# Shaping an antibody against a DUF2187 domain-containing protein

A loop tyrosine, flanked by a valine and a lysine-bearing strand, marks this site on a DUF2187 domain-containing protein from Lacticaseibacillus. The binder is an antibody Fv. All structures and binding effects here are computed; none is measured.

Target: MDTQEIALGDKVTVKKNADVPLTFKGTVEKIYVNSALLTIDDFDSEDAVVVDDLKNKTVVNFKHIRKGGKPVTAPKPEEDEKK

Starting binder: VH: QVQLVQSGAEVKKPGSSVKVSCKASGGTINKYEIGWVRQAPGQGLEWVGSVSPLFGKTNYARKFQGRVTITADKSSNIAYMELTSLRFEDTAVYYCARARQQVVYNPETGEPEADEVWGQGTTVTVSS VL: QSALTQPPSASGSPGQSVTISCTGTYNDVGIMKFISWYQQHAGKVPKLMIFEVSYRASGVPDRFSGSKSGNTASLTVSGLQAEDEADYYCSSEDVSDDVMVFGGGTKLTVL

Predicted structure:
């Protein structure tokens, strides 16, 4: 199965599962060892109370994140833009 | 090597303001979080706030809300912290730190990496 | 309002192990996922030692280890050396409120 490196600012999708209480489209705000903090940008209106309780963001394990329909992996180190 | 160089020591009167600069060289502030941490004499570390230049997002500790402004200028690679209405208890060393906004994996070792660079500190003394 | 409590001091003899605790005040186990540990020698800037509970920062020797149980995170320094004498701070991210908090610090003395 092809995978993609996750990056800050990526637009991603998450489907509801045992660990994540709603299906949503989000934006990657921070990347941890095995998970990312996602804003909750687009969701079914029936989930509005859940989203409000989460303060429009949630931490999601990489295994539940899709970018362009593909699973994501942690980013590799890169050199800074200015040397 | 990335370095953070802060502006020099300041002596201020109560009620005035101070603006401390933090310039990165050898690396960028974009895609990083620039945090500000202070330490009063003989005391512990206290988080003041941060800015994420990529997202234009700032966060402030509740204690400083309304008195602190943290900014970043991506083009000059400088972050700033301004603290207003200074009090005697604001006497402290103020540090900036560049923290990764993302943990990455080293492809050779498979280990997660997070690096963090601190400035040398700026002493702010509030005295009448 | 999240807070982290550390003992004010700890001590050990060379070669021993010392554990420093860091406890959340409201039994908020969520903040324990993002515990970091910093070392600060007298007159020096802080240095990141551990992030996300148990991962060592680059260049940190493996005699420094981190763990958590419930609402308490721990830093263990094994094979204690004179150079380990420093102040140690835990910190955490409160993701829901977008803030960071430090513990009060622990002065580690090597006897």
């Amino acid at each position: 199965m092809d995978t993609q490196e996750i990056a800050l600012g990526d637009k991603v999708t998450v489907k509801k599962n045992a660990d994540v209480p709603l299906t949503f489209k989000g934006t990657v705000e921070k990347i941890y060892v095995n998970s990312a903090l996602l804003t909750i940008d687009d969701f079914d209106s029936e989930d509005a109370v859940v989203v409000d309780d989460l303060k429009n963001k949630t931490v999601v394990n990489f295994k539940h994140i899709r970018k362009g329909g593909k699973p994501v992996t942690a980013p590799k180190p890169e050199e800074d833009e200015k040397k | 090597q990335v370095q953070l160089v802060q502006s020099g020591a300041e002596v201020k009167k109560p009620g005035s303001s101070v603006k401390v600069s933090c310039k990165a060289s050898g690396g960028t502030i974009n895609k990083y979080e620039i945090g500000w941490v202070r330490q009063a004499p003989g005391q512990g570390l206290e988080w003041v706030g941060s800015v994420s230049p990529l997202f234009g997002k700032t966060n402030y500790a509740r204690k400083f809300q309304g008195r602190v402004t943290i900014t970043a200028d991506k083009s000059s690679n400088i972050a700033y912290m301004e603290l207003t209405s200074l009090r005697f208890e604001d006497t402290a060393v103020y540090y900036c730190a560049r923290a990764r906004q993302q943990v990455v994996y080293n492809p050779e070792t498979g280990e997660p990496e997070a690096d963090e660079v601190w400035g040398q500190g700026t002493t702010v003394t509030v005295s009448s | 309002q999240s807070a982290l409590t550390q003992p004010p001091s700890a001590s050990g003899s060379p070669g021993q192990s010392v554990t420093i605790s860091c406890t959340g005040t409201y039994n908020d186990v969520g903040i324990m996922k993002f515990i970091s540990w910093y070392q600060q020698h007298a007159g020096k800037v802080p240095k990141l030692m551990i992030f996300e509970v148990s991962y060592r920062a680059s260049g940190v020797p493996d005699r420094f280890s981190g763990s958590k149980s419930g609402n308490t995170a721990s830093l263990t320094v094994s094979g204690l050396q004179a150079e380990d004498e420093a102040d140690y701070y835990c910190s955490s991210e409160d993701v829901s409120d977008d803030v960071m908090v430090f513990g009060g610090g622990t002065k580690l003395t090597v006897l």

H: and L: mark the binder's heavy and light chains, and unprefixed residues are the target's. Numbering is sequential along each chain. The baseline is the best design so far.

## 1. H:Y32W and H:N106E

H:Y32 in CDR-H1 packs against D80 and hydrogen-bonds to it, while H:N106 in CDR-H3 has no steady contact. Is this variant a stronger binder than the starting design?

Result: No, it is predicted to be far weaker. No reliable pose emerges, leaving the cause uncertain, though losing the tyrosine hydroxyl may contribute.

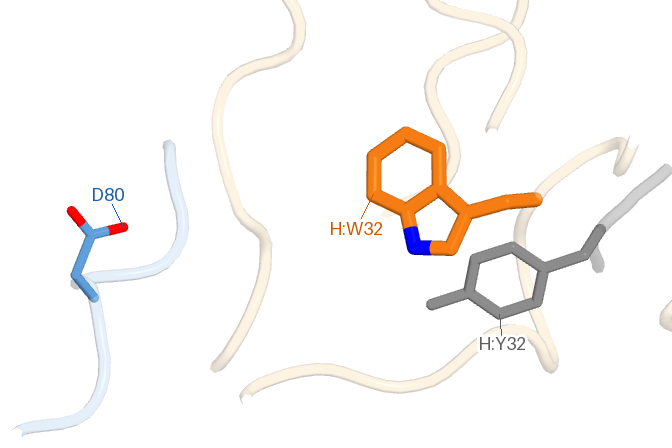
H:Y32W near D80, with the old side chain gray, the new one orange and target residues blue. These views use one predicted model apiece and draw its polar contacts as dashes; the description keeps to bonds found in a majority of the models.

## 2. L:E93D and L:S96K

In CDR-L3, L:E93 forms a salt bridge with K30 and a hydrogen bond with Y32. The backbone of L:S96 hydrogen-bonds to K57. For someone ordering this variant, does it bind better or worse?

Result: Better, by prediction, and it becomes the baseline. The shorter aspartate keeps both interactions, and the lysine retains the backbone bond while packing on K55, though H:T28 leaves E81. A snugger acid or the added packing could explain the gain.

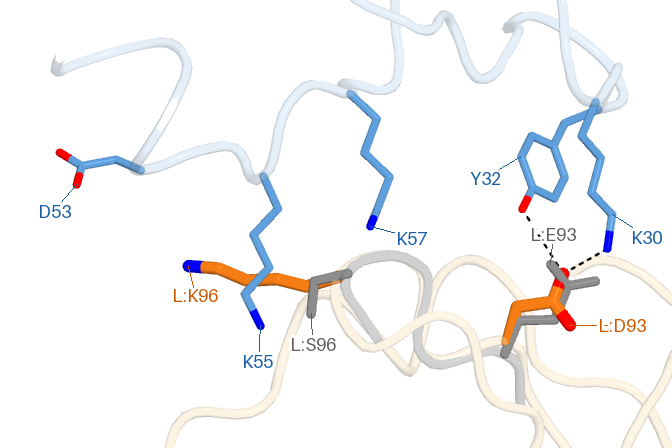
L:E93D and L:S96K with K30, Y32, K55 and K57.

## 3. H:Y105A, L:Y55K, L:V95P and L:D97E

H:Y105 packs on V33 and A74 and shares a backbone bond with P75. L:Y55 in CDR-L2 touches V33, L:V95 touches L37 and V59, and L:D97 pairs with K55. Do these substitutions leave affinity intact?

Result: No, predicted affinity drops sharply. Alanine keeps only the backbone bond, proline loses V59, and L:K96 loses its bond to K57. The V33 contact at L:55 and the K55 salt bridge survive, so reduced packing and a disturbed CDR-L3 are plausible causes.

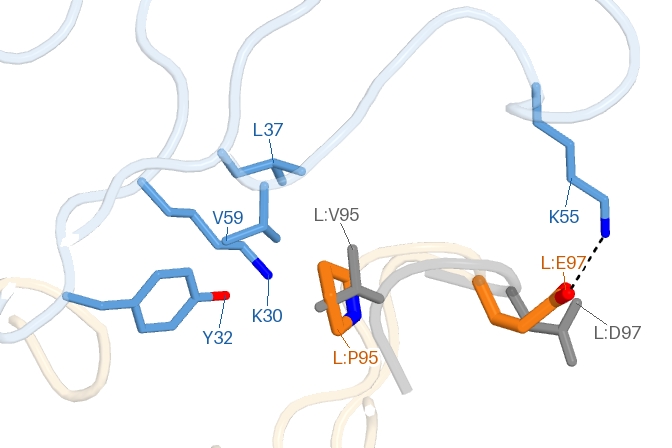
L:V95P and L:D97E with L37, K55 and V59.

## 4. H:F55T and L:D93Y

H:F55 in CDR-H2 lies across L8, G9 and E29, while L:D93 holds K30 and Y32. What is the call: keep, cut or indifferent?

Result: Cut; modelled binding worsens greatly. Threonine makes no steady contact, and the new tyrosine trades the salt bridge and hydrogen bond for packing on L37. H:L54 also leaves L8. Losing either the broad ring or the charge could be responsible.

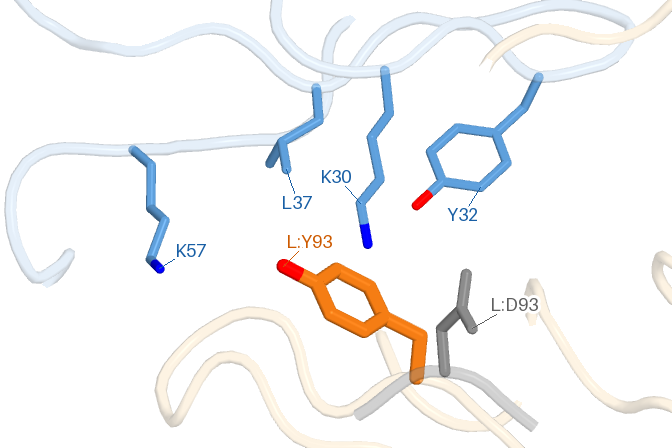
L:D93Y with K30, Y32 and L37.

## 5. L:V95P and L:K96L

L:V95 rests on L37 and V59, and L:K96 packs on K55 with its backbone bonded to K57. Would these substitutions compromise the hold?

Result: Yes, the predicted hold weakens. Proline keeps both contacts, but leucine only packs on K57. The backbone bond disappears in both designs containing L:V95P, suggesting that proline constrains the loop unfavorably.

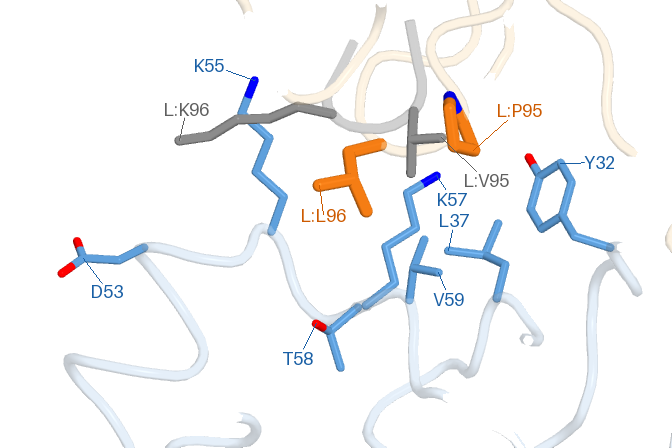
L:V95P and L:K96L with L37, K55, K57 and V59.

## 6. L:E52L and L:D98G

L:E52 in CDR-L2 packs on Y32 and V33 and hydrogen-bonds to the V33 backbone. L:D98 forms a salt bridge with K57. Is this variant a stronger binder than the baseline?

Result: No, it is computed to be much weaker. Leucine retains only Y32, and glycine scarcely reaches K57. The pose shifts, and CDR-H3 loses contacts with E29, P75 and K76. One or both acids probably help position the binder.

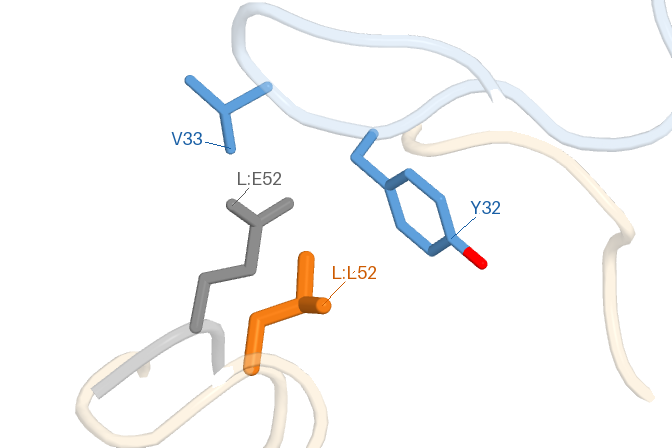
L:E52L beside Y32 and V33.

## 7. L:E52V and L:D93S

Both original acids touch Y32, with L:E52 also bonding to the V33 backbone and L:D93 to K30. Should someone ordering this variant expect better or worse binding?

Result: Worse; predicted binding falls steeply, and the model cannot place the binder with confidence. Valine's side chain cannot hydrogen-bond and serine cannot form a salt bridge, which may leave this stretch unanchored.

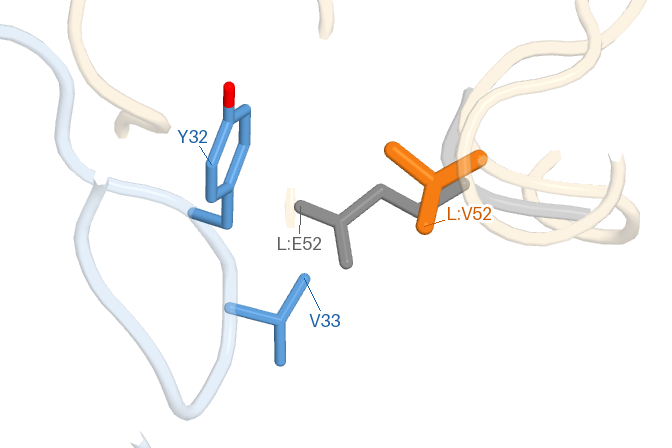
L:E52V beside Y32 and V33.

## 8. H:R100S, H:Q102V, H:V104Y and H:E116D

Within CDR-H3, H:R100 grazes K30, H:Q102 packs on L8 and I31, H:V104 covers P75, K76 and P77, and H:E116 has no steady partner. Does affinity survive these substitutions?

Result: No, predicted affinity drops. The new valine and tyrosine keep their predecessors' contacts, while serine and aspartate make none that last. Elsewhere, H:E33 loses a salt bridge with K30, H:F55 leaves L8 and L:V95 leaves V59. These indirect losses may matter, but cannot be traced to one substitution.

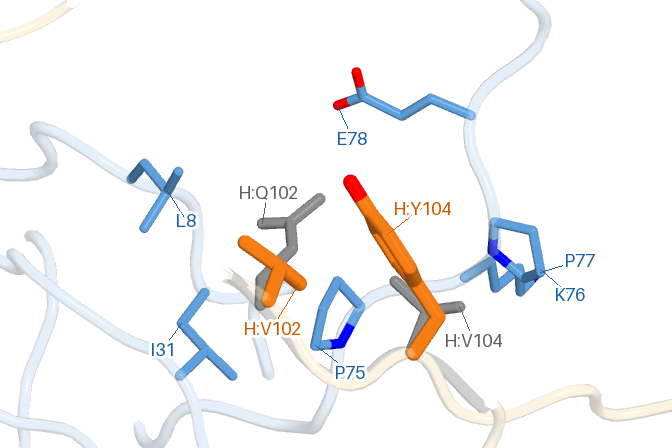
H:V104Y and H:Q102V with L8, I31, P75, K76 and P77.

## 9. H:F55G and H:V103N

H:F55 covers L8, G9 and E29. H:V103 packs on Y32 and V33 and shares a backbone bond with I31. Keep, cut or indifferent?

Result: Cut; computed binding is far worse. Glycine loses the ring's contacts, and asparagine keeps only the backbone bond. H:D115 also approaches the like-charged D80. Stripping nonpolar packing from both places is the likeliest explanation.

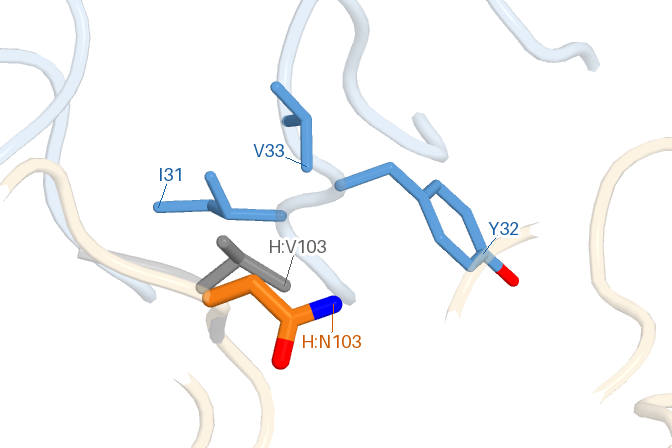
H:V103N with I31, Y32 and V33.

## 10. H:K31Y, H:Y32N, H:V103M and L:E52V

In CDR-H1, H:K31 pairs with E78 and H:Y32 bonds to D80. H:V103 and L:E52 both sit against target Y32 and V33. Would this set compromise the hold?

Result: Yes, severely, according to the prediction. With no dependable pose, the cause stays open, although every design that replaces L:E52 with a nonpolar residue fares much worse.

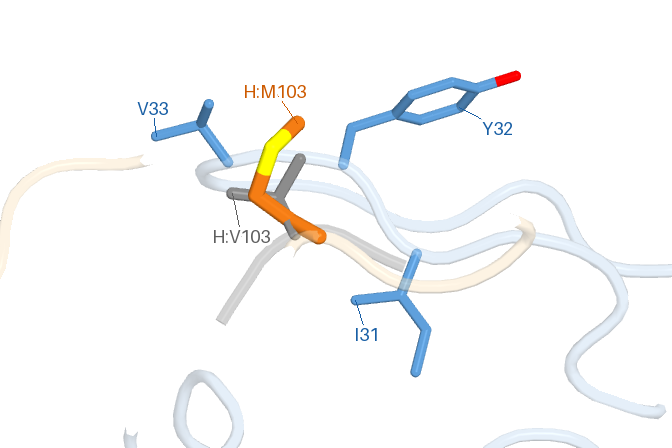
H:V103M with I31, Y32 and V33.

## 11. H:Q102T and L:D97N

H:Q102 packs on L8 and I31, and L:D97 forms a salt bridge with K55. Is this variant a stronger binder?

Result: No, it is predicted to be about equivalent, so the baseline stays. Threonine keeps I31 and exchanges L8 for P75, while asparagine only brushes K55. The salt bridge may be worth little, or the substitutions may offset each other.

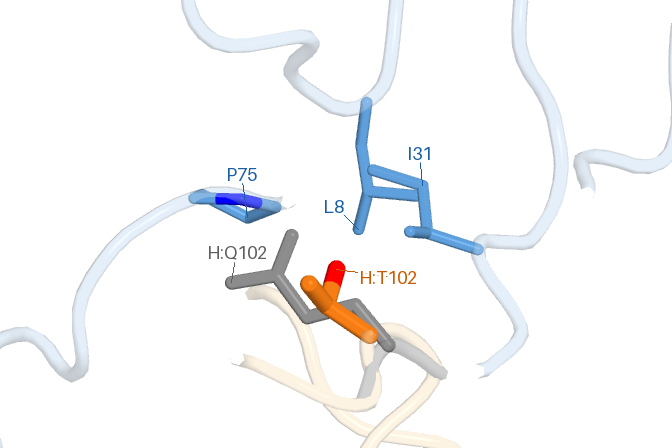
H:Q102T with L8, I31 and P75.

## 12. H:Q101L, H:Q102T, H:V104Y and H:P112Y

H:Q101 touches L8 and bonds to the backbones of E29 and I31. H:Q102 touches L8 and I31, H:V104 covers P75 through P77, and H:P112 meets V33. If ordered, would this variant bind better or worse?

Result: Better; predicted binding improves, making this the baseline. Leucine gives up the E29 bond but keeps L8 and I31 and adds packing on K30. Threonine touches I31 and P75, both tyrosines retain the earlier contacts, and H:N106 reaches P77.

Fuller packing probably helps, since aromatic rings suit prolines and leucine suits the hydrocarbon stem of a lysine. No substitution earns the credit alone, and H:V104Y also appears in the weaker design 8.

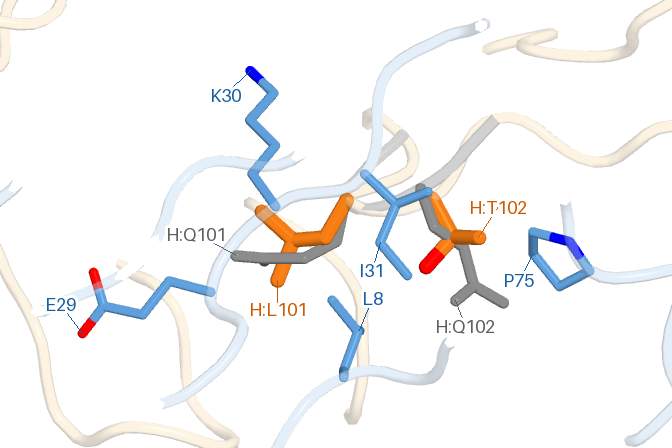
H:Q101L and H:Q102T with L8, E29, K30, I31 and P75.

## 13. H:R100S and H:P107D

H:R100 makes only a glancing contact with K30, and H:P107 packs on K76. Do these substitutions leave affinity unchanged?

Result: No, predicted affinity increases, and both join the baseline. Aspartate keeps the K76 packing and adds a salt bridge, while serine has no steady contact. The new charge pair is a plausible cause. Removing a positive charge near K30 could also help, though that does not rescue design 8.

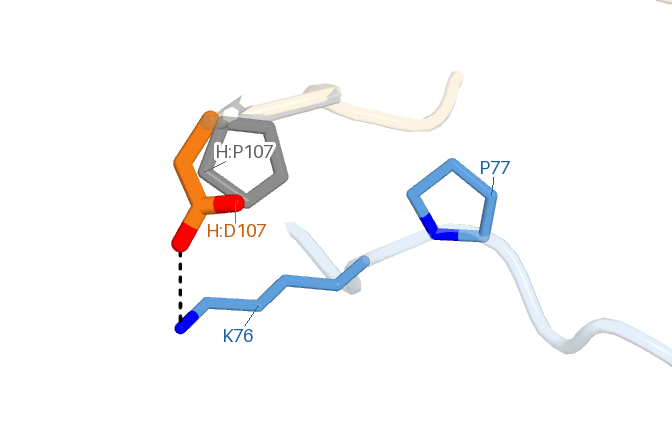
H:P107D beside K76 and P77.

## 14. H:A99L and L:D97N

H:A99 in CDR-H3 has no steady target contact, and L:D97 pairs with K55. Are these substitutions ones to keep, cut or shrug at?

Result: Indifferent; modelled binding is about flat, and the baseline stands. Leucine finds no partner, and asparagine again hardly meets K55. Together with design 11, this suggests that the K55 salt bridge is dispensable.

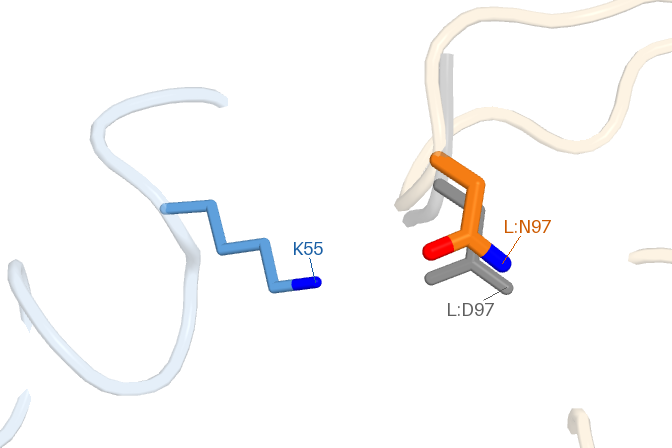
L:D97N beside K55.

## 15. H:Y104E and L:Y55I

H:Y104 lies over P75, K76 and P77, and L:Y55 packs on V33. Would replacing both rings compromise the hold?

Result: Yes, the predicted hold is far weaker. Both replacements keep the same partners, so the contacts explain little. Glutamate may suit the prolines poorly compared with valine or tyrosine, and H:D115 now approaches the like-charged E81. Losing the L:Y55 ring, as in design 3, could also contribute.

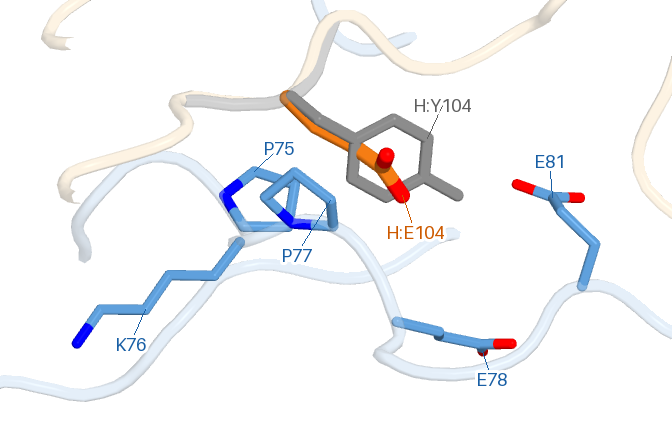
H:Y104E with P75, K76, P77 and E81.

## What the target wants

Design 13 is the best overall, with a confidently modelled interface and predicted binding far better than the start. It carries H:R100S, H:Q101L, H:Q102T, H:V104Y, H:P107D, H:P112Y, L:E93D and L:S96K.

Final binder: VH: QVQLVQSGAEVKKPGSSVKVSCKASGGTINKYEIGWVRQAPGQGLEWVGSVSPLFGKTNYARKFQGRVTITADKSSNIAYMELTSLRFEDTAVYYCARASLTVYYNDETGEYEADEVWGQGTTVTVSS VL: QSALTQPPSASGSPGQSVTISCTGTYNDVGIMKFISWYQQHAGKVPKLMIFEVSYRASGVPDRFSGSKSGNTASLTVSGLQAEDEADYYCSSDDVKDDVMVFGGGTKLTVL

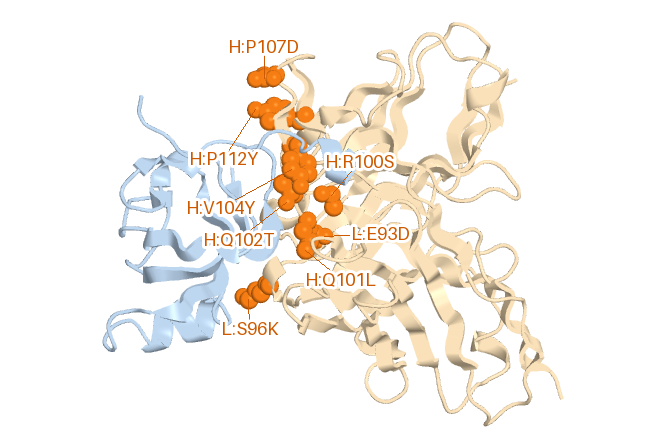
The final complex, with the target pale blue, the binder pale orange and side chains that differ from the start as orange spheres.

Because substitutions come in groups, preferences at single positions remain inferences. The predictions favor backbone bonds from H:L101 and H:V103 to I31, with H:V103, H:Y112, L:F34 and L:Y55 packing around target Y32 and V33. They also favor a broad ring at H:55 over L8, G9 and E29, and an uncharged packing residue at H:104 against P75 through P77.

Acids are favored at L:52 for the V33 backbone, L:93 for K30 and Y32, L:98 for K57 and H:107 for K76. The charge at L:97 appears optional. The changes to avoid, on these predictions, are removing the L:52 or L:93 acid, shrinking H:F55, putting proline at L:95, and placing asparagine at H:103 or glutamate at H:104.